# Antibody variants against a carboxypeptidase regulatory-like domain

The target is a carboxypeptidase regulatory-like domain-containing protein from Pirellulaceae.

Target sequence (residues cited without a prefix): MKNRFLVVLLFGSLLLVGCQGGDTEAVTGTVTLDGTPLPNAEIVFTPEEGGRPGSAITNDSGKYDLRYTVDKPGAPAGKYTVVIRTGTSKLGSDGSEVKVPEVVPAKYNRKTELTAEIIDGRTNQFDFDLKSSN

Starting Fv (heavy chain H: and light chain L:, each numbered sequentially): VH: EVQLVQSGAEVKKPGSSVKVSCKASGYDFGSYYISWVRQAPGQGLEWMGEIWPLLDTTYYAQKFQGRVTITADESTSTAYMELSSLRSEDTAVYYCARRLQVRLGILYWGQGTLVTVSS VL: NFMLTQPHSVSESPGKTVTISCTRSSGSITTNDVQWYQQRPGSAPTTVIYRYDKRRSGVPDRFSGSIDSSSNSASLTISGLKTEDEADYYCQSYDYSLIEWVFGGGTKLTVL

Computed backbone of the complex, before any changes:
């Protein structure tokens, strides 16, 4: 077992209700930098209790829809550390790797201070209004 | 120009541990997962686990849980895989590899490190 | 929890076409993207196909990938076979429930 668990040892009478933590919750939002939508930014929600992260790439309006897997949107309920960055690679149409410059300060990625709590049974919208200065 | 350069071959006795290094260059080390994959002689590829150095987040294959420890040192752009309680069946070439996303697979592989476990 | 099954070996003459299958044991082949790696003797693997049918940069057009939902399989096809194509070929996918990468057993391609 890969230590990911799920409310594993949580308990019987709530077993059928409280142990649905294996399901994901939809997570959406927007990202701006200095008030301007930040397109093509990777956003990663990493669970504080361990397990698989959720991720997305922001669109031209800075909007994201988190993905857990190819077939499953969102992420399980719980507390998350959030990383936002642009200095990643992508694949071009010919299958080559293309580098993208980083424009997001370290306090939102390498030294991230961003968090979110995803709540079961609710729309989880997290908007991140980033600043390029301290 | 992405490069992953691994430490040299090792000969180990059963019951000991081995720690293989993987020095990365040509990209932002913290931004990408480093996976470890091994290949026993005449056998196929076997995924062992991975680390995301930015958040020091690790995942291990169930088969190796409890015996493998994967770490990363951002200051040297180096990942490490330590396998303990070695047995003869752990004789293999160990690869590090960098990936973008799980959906895209592995794009860059290290040259491999042969670990021989013999009495 | 699924496995990927490949033929142990295939062989064919230069100039001909070979197809290597990768069959998924449970759940649909379309659920998790499939990659293909080439490994020549004594070398690390290299990516030739990602996401079922996309060629990695620098891979010749004679390499192609496909899927067949009815047999629950992915395939790597090499046309115009050259002696330099002699290698081991691995398919790979991802098991999201275990957070594990799954490799096929590998196929040794011999070009006679």

All structures and binding effects here are computed estimates, and none has been tested by experiment.

1. Versus the starting design, L:D33Y is predicted to bind far better, and it becomes the current lead. The start cannot be placed reliably on the target, whereas this variant settles with L:Y33, in CDR-L1, against V70. The gain may owe more to removing aspartate than to adding a ring, since a negative charge is a poor match for hydrophobic V70 and its acidic neighbour D71.

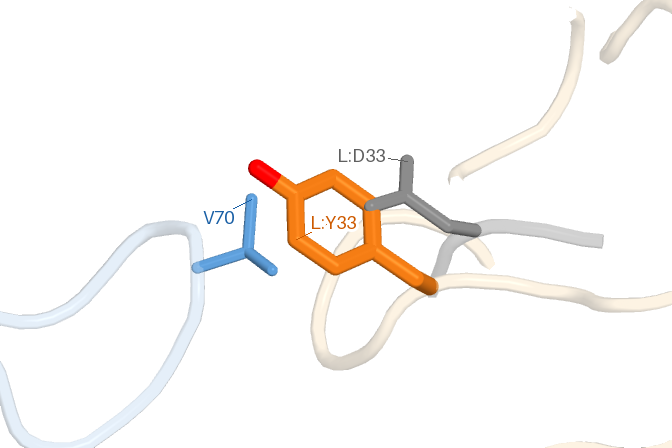
L:D33Y beside V70, with the old side chain gray, the new one orange and target residues blue. Here and below, any dashes link polar atoms that lie close in one sampled model; the discussion ignores those that don't recur across predictions.

2. In the model, H:Y59S appears to compromise binding severely, so the current lead stays. This CDR-H2 tyrosine rests on G51 and hydrogen bonds to its backbone; with serine, no dependable pose emerges. Serine keeps a hydroxyl but probably lacks the reach and flat surface to cover this target loop.

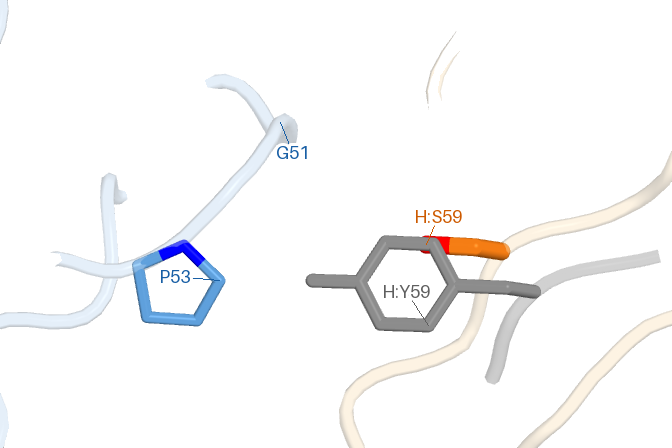
H:Y59S with target residues G51 and P53.

3. Following H:G26F + L:Y50R + L:Y96F, the binder is expected to hold the target far less tightly, and the set is dropped. In the current lead, the backbone of H:G26 in CDR-H1 hydrogen bonds to K99, framework residue L:Y50 lies against L91, and L:Y96 in CDR-L3 covers Y68 and T69. The variant's placement is uncertain, and the loss cannot be assigned to any one change.

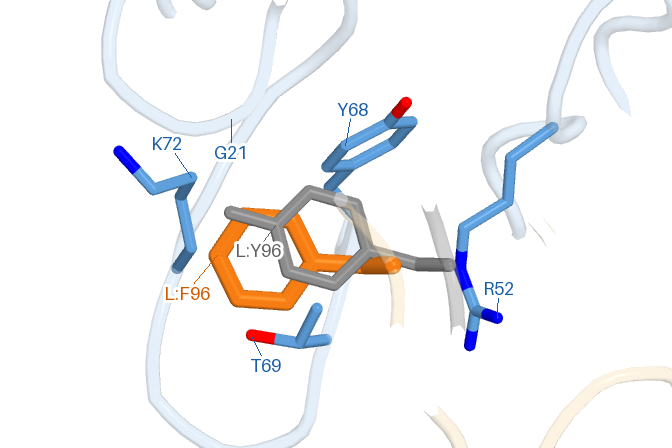
L:Y96F with target residues including Y68 and T69.

4. Versus the current lead, H:L55Y is predicted to bind far worse and is not kept. The CDR-H2 leucine nestles against the strand residues T46, T81 and V83, while the tyrosine variant finds no reliable pose. A compact aliphatic side chain plausibly fits this surface better than a long, rigid ring.

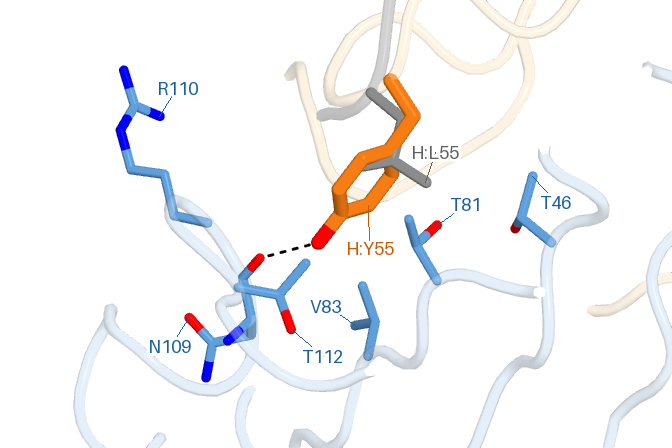
H:L55Y with target residues including T46, T81 and V83.

5. In the model, H:Y32D appears to boost binding greatly, and it joins the current lead. The CDR-H1 tyrosine hydrogen bonds to both the backbone and side chain of S89, which aspartate only grazes. Meanwhile H:R98 gains a hydrogen bond to S89, and H:L54 comes to rest on R85. The smaller, acidic residue may let its neighbours settle closer around that target arginine.

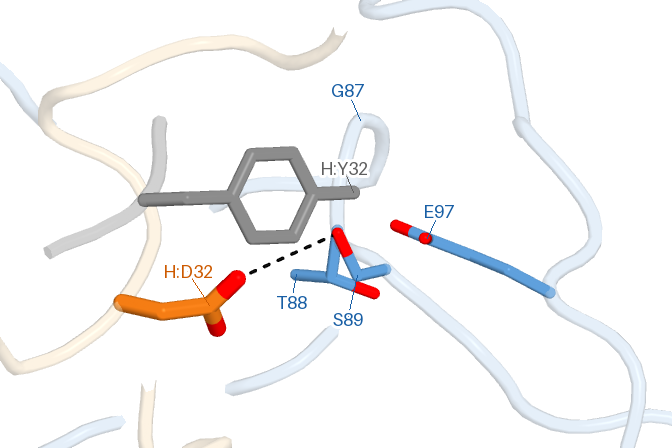
H:Y32D with target residues G87, T88, S89 and E97.

6. Following H:L54W + L:R56L + L:Y96D, the binder is expected to grip the target more tightly, and all three changes carry forward. In CDR-H2, H:W54 keeps leucine's contacts with V83, R85 and R110 and adds N109. In CDR-L2, L:L56 gives up a hydrogen bond to the G95 backbone, while L:D96 retains T69 but leaves G21, Y68 and K72. Elsewhere, H:D32 forms a salt bridge with R85, H:L55 and H:L100 gain packing on T81 and S89 respectively, and L:Y94 loses its hydrogen bond to R52. Heavy-chain gains may outweigh light-chain losses, but no single change can be credited.

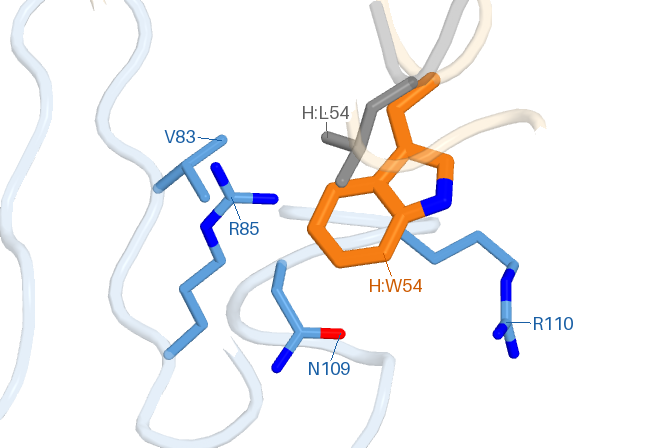
H:L54W with target residues V83, R85, N109 and R110.

7. Versus the current lead, L:T31E is predicted to bind about equally well and is not adopted. This CDR-L1 position loses its packing against T69 but keeps its backbone-to-backbone hydrogen bond with V70. That bond needs no particular side chain, which probably explains the tolerance.

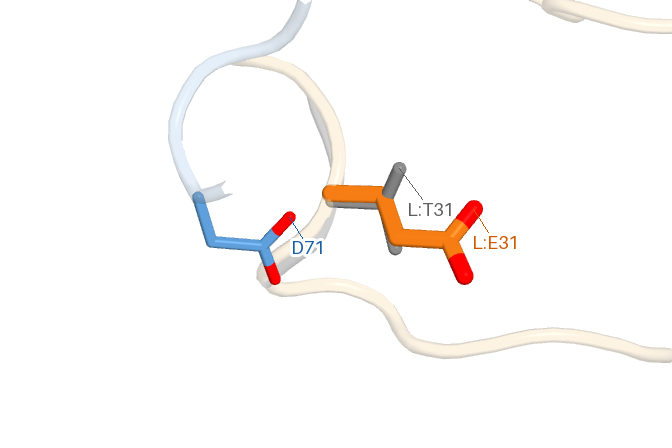
L:T31E near D71, with the old binder laid onto the new pose.

8. In the model, L:Y94V appears to weaken binding, so tyrosine stays. The CDR-L3 ring lies against R52, which valine scarcely reaches. Although H:Q101 gains contact with E42, H:V102 loses its packing on S55, H:R103 its hydrogen bond to the S55 backbone, and L:D96 its contact with T69. The ring may therefore also help position the neighbouring CDR-H3.

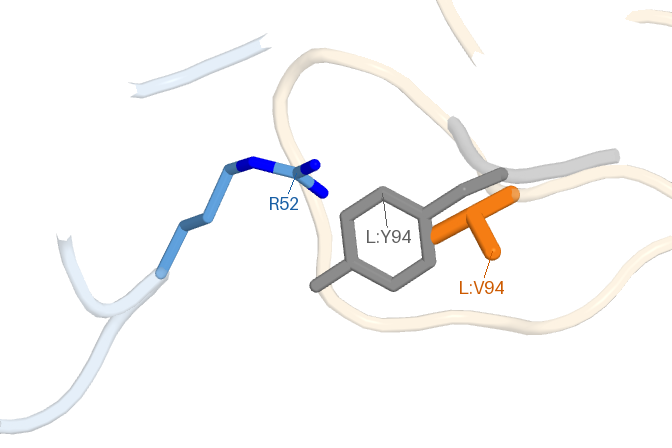
L:Y94V beside target residue R52.

9. Following H:Y33I + H:Y59L + L:Y50I, the binder is expected to bind far less tightly, and the current lead stands. L:I50 still meets L91, but H:I33 loses a marginal CDR-H1 contact with P53, and H:L59 lets go of G51. H:W52 shifts from V44 and V83 to P53, and the salt bridge from H:D32 to R85 breaks. New contacts, H:G30 with R110 and H:L55 with V44, apparently do not compensate. Losing the H:Y59 ring is a plausible cause, though it is not isolated here.

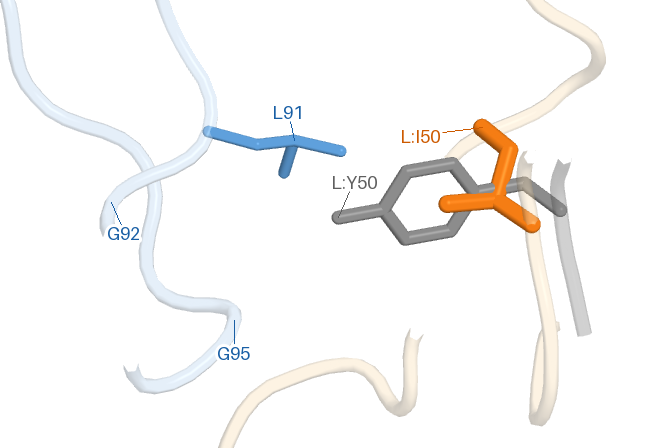
L:Y50I with target residues L91, G92 and G95.

10. Versus the current lead, L:Y33W is predicted to bind about as well and is not retained. Tryptophan sits against V70 just as tyrosine does, so the larger ring seems to find nothing further to grip.

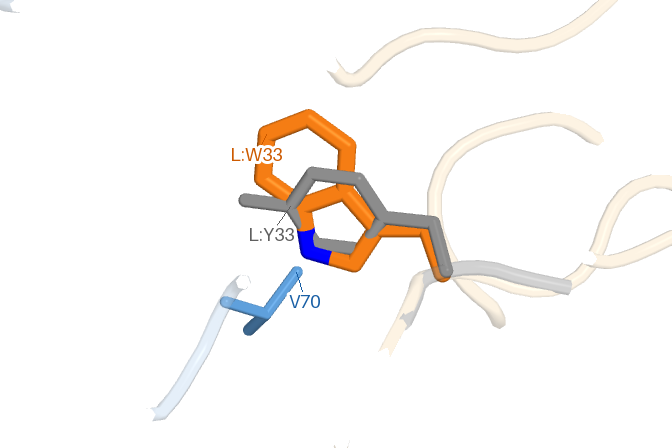
L:Y33W beside target residue V70.

11. In the model, L:T30N appears to be neutral, and threonine stays. The CDR-L1 threonine hydrogen bonds to D71, whereas asparagine only brushes V70 and D71. That bond may be worth little, as is common where water can substitute.

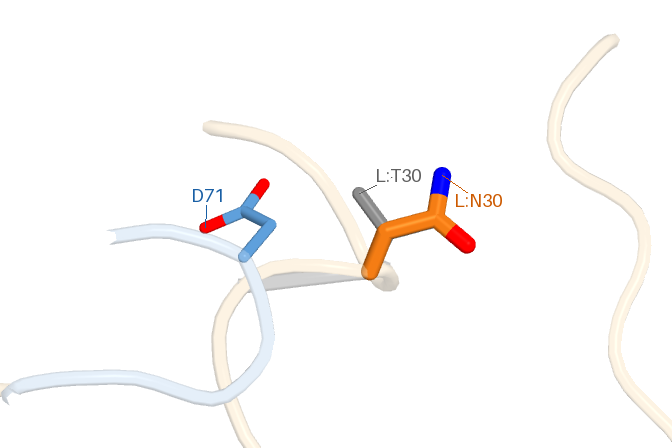
L:T30N near D71, with the old binder superimposed on the new pose.

12. Following H:Y59F, the binder is expected to bind about as tightly as the current lead, which is unchanged. Phenylalanine gives up the G51 contacts, hydrogen bond included, and rests on P53. Set beside the serine result, this suggests that the ring matters more than the hydroxyl.

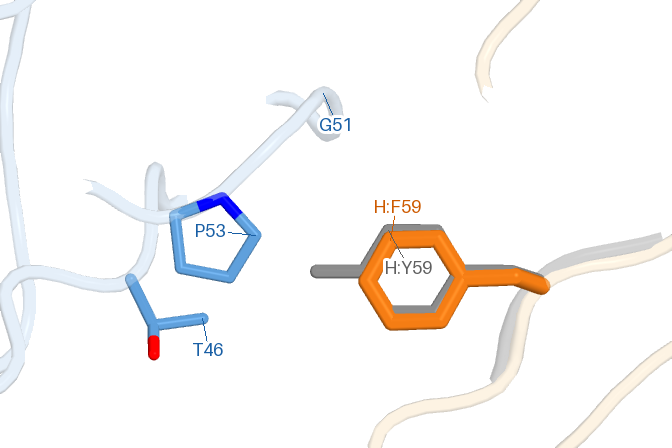
H:Y59F with target residues T46, G51 and P53.

13. Versus the current lead, L:I99Y is predicted to bind similarly and is not carried forward. Either side chain at this CDR-L3 position covers G51 and R52, which may explain the tie. L:D96 loses contact with T69 at no evident cost.

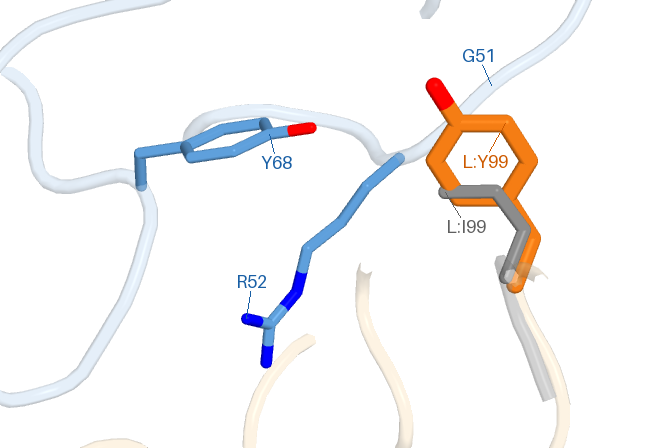
L:I99Y with target residues G51, R52 and Y68.

14. In the model, L:Y33N appears to leave binding about unchanged, and tyrosine remains. Asparagine hardly contacts V70, so the ring's packing seems dispensable in the current lead. Because asparagine resembles aspartate without the charge, this supports charge removal as the reason for the gain in variant 1, although the two backgrounds differ.

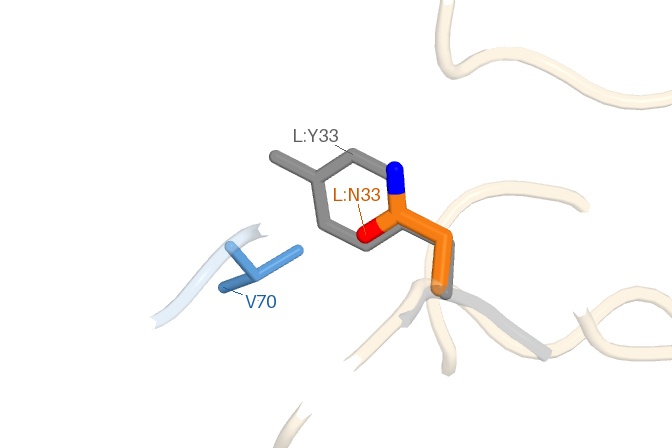
L:Y33N beside target residue V70.

15. Following H:L55Y + L:T31L + L:Y33W, the binder is expected to bind less tightly, and the set is discarded. H:Y55 keeps V83 but trades T46 and T81 for a hydrogen bond to the N109 backbone. Both light-chain positions keep their V70 contacts, and L:L31 replaces packing on T69 with a backbone hydrogen bond. H:R103 gains contact with V70 and L:Y94 a hydrogen bond to R52, but H:W52 and H:W54 leave V83, and H:D32 loses its salt bridge. Variant 4 makes H:L55Y the likeliest cause.

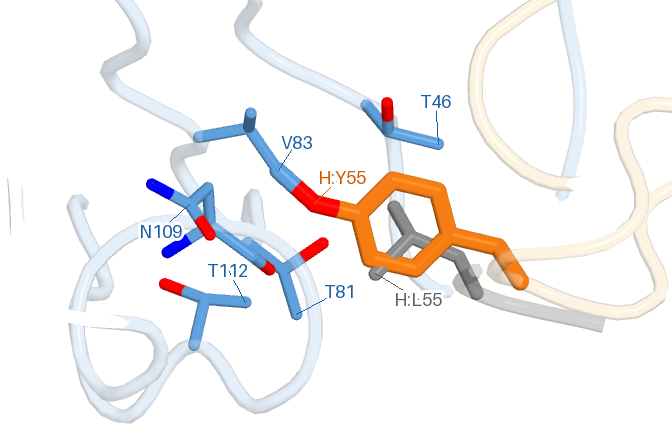
H:L55Y with target residues T46, T81, V83, N109 and T112.

16. Versus the current lead, H:S31Y is predicted to bind about equally well and is not kept. This CDR-H1 position retains its backbone hydrogen bond to R85, while the tyrosine adds packing on R85 and G87 and hydrogen bonds to E102 and the G87 backbone. The salt bridge from H:D32 to R85 disappears, perhaps cancelling those gains.

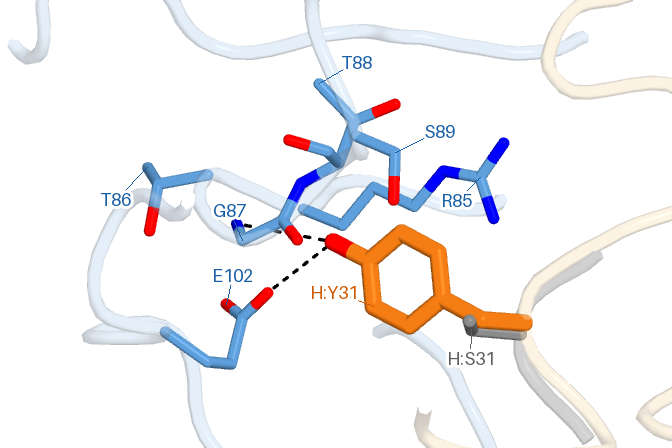
H:S31Y with target residues including R85, G87 and E102.

The best design overall is variant 6, carrying L:D33Y + H:Y32D + H:L54W + L:R56L + L:Y96D. It is predicted to bind far better than the start, with a confidently modelled interface.

Final sequence: VH: EVQLVQSGAEVKKPGSSVKVSCKASGYDFGSDYISWVRQAPGQGLEWMGEIWPWLDTTYYAQKFQGRVTITADESTSTAYMELSSLRSEDTAVYYCARRLQVRLGILYWGQGTLVTVSS VL: NFMLTQPHSVSESPGKTVTISCTRSSGSITTNYVQWYQQRPGSAPTTVIYRYDKRLSGVPDRFSGSIDSSSNSASLTISGLKTEDEADYYCQSYDDSLIEWVFGGGTKLTVL

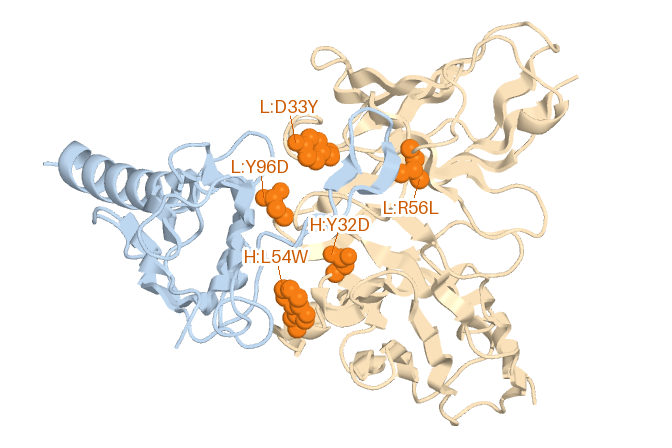
The final complex, with the target pale blue, the binder pale orange and side chains that differ from the start as orange spheres.

Against this target, the predictions favor hydrophobic cover for the strands around V44 and V83, supplied by H:W52, H:W54 and a compact H:L55. Beside that patch, acidic H:D32 and H:D28 pair with R85 and R110. CDR-H3 mixes aliphatic packing (H:L100 and H:L107 on L91, H:V102 on V44 and P53) with arginine contacts (H:R98 to S89 and E97, H:R103 to S55 and R67). The loop from G51 to P53 appears to prefer aromatic partners at H:59 and L:94.

L:30, L:31, L:99 and H:31 tolerate the single changes tried, and L:33 accepts uncharged residues of quite different sizes. The predictions argue against aspartate at L:33, tyrosine at H:32 or H:55, and small replacements for the rings at H:59 and L:94.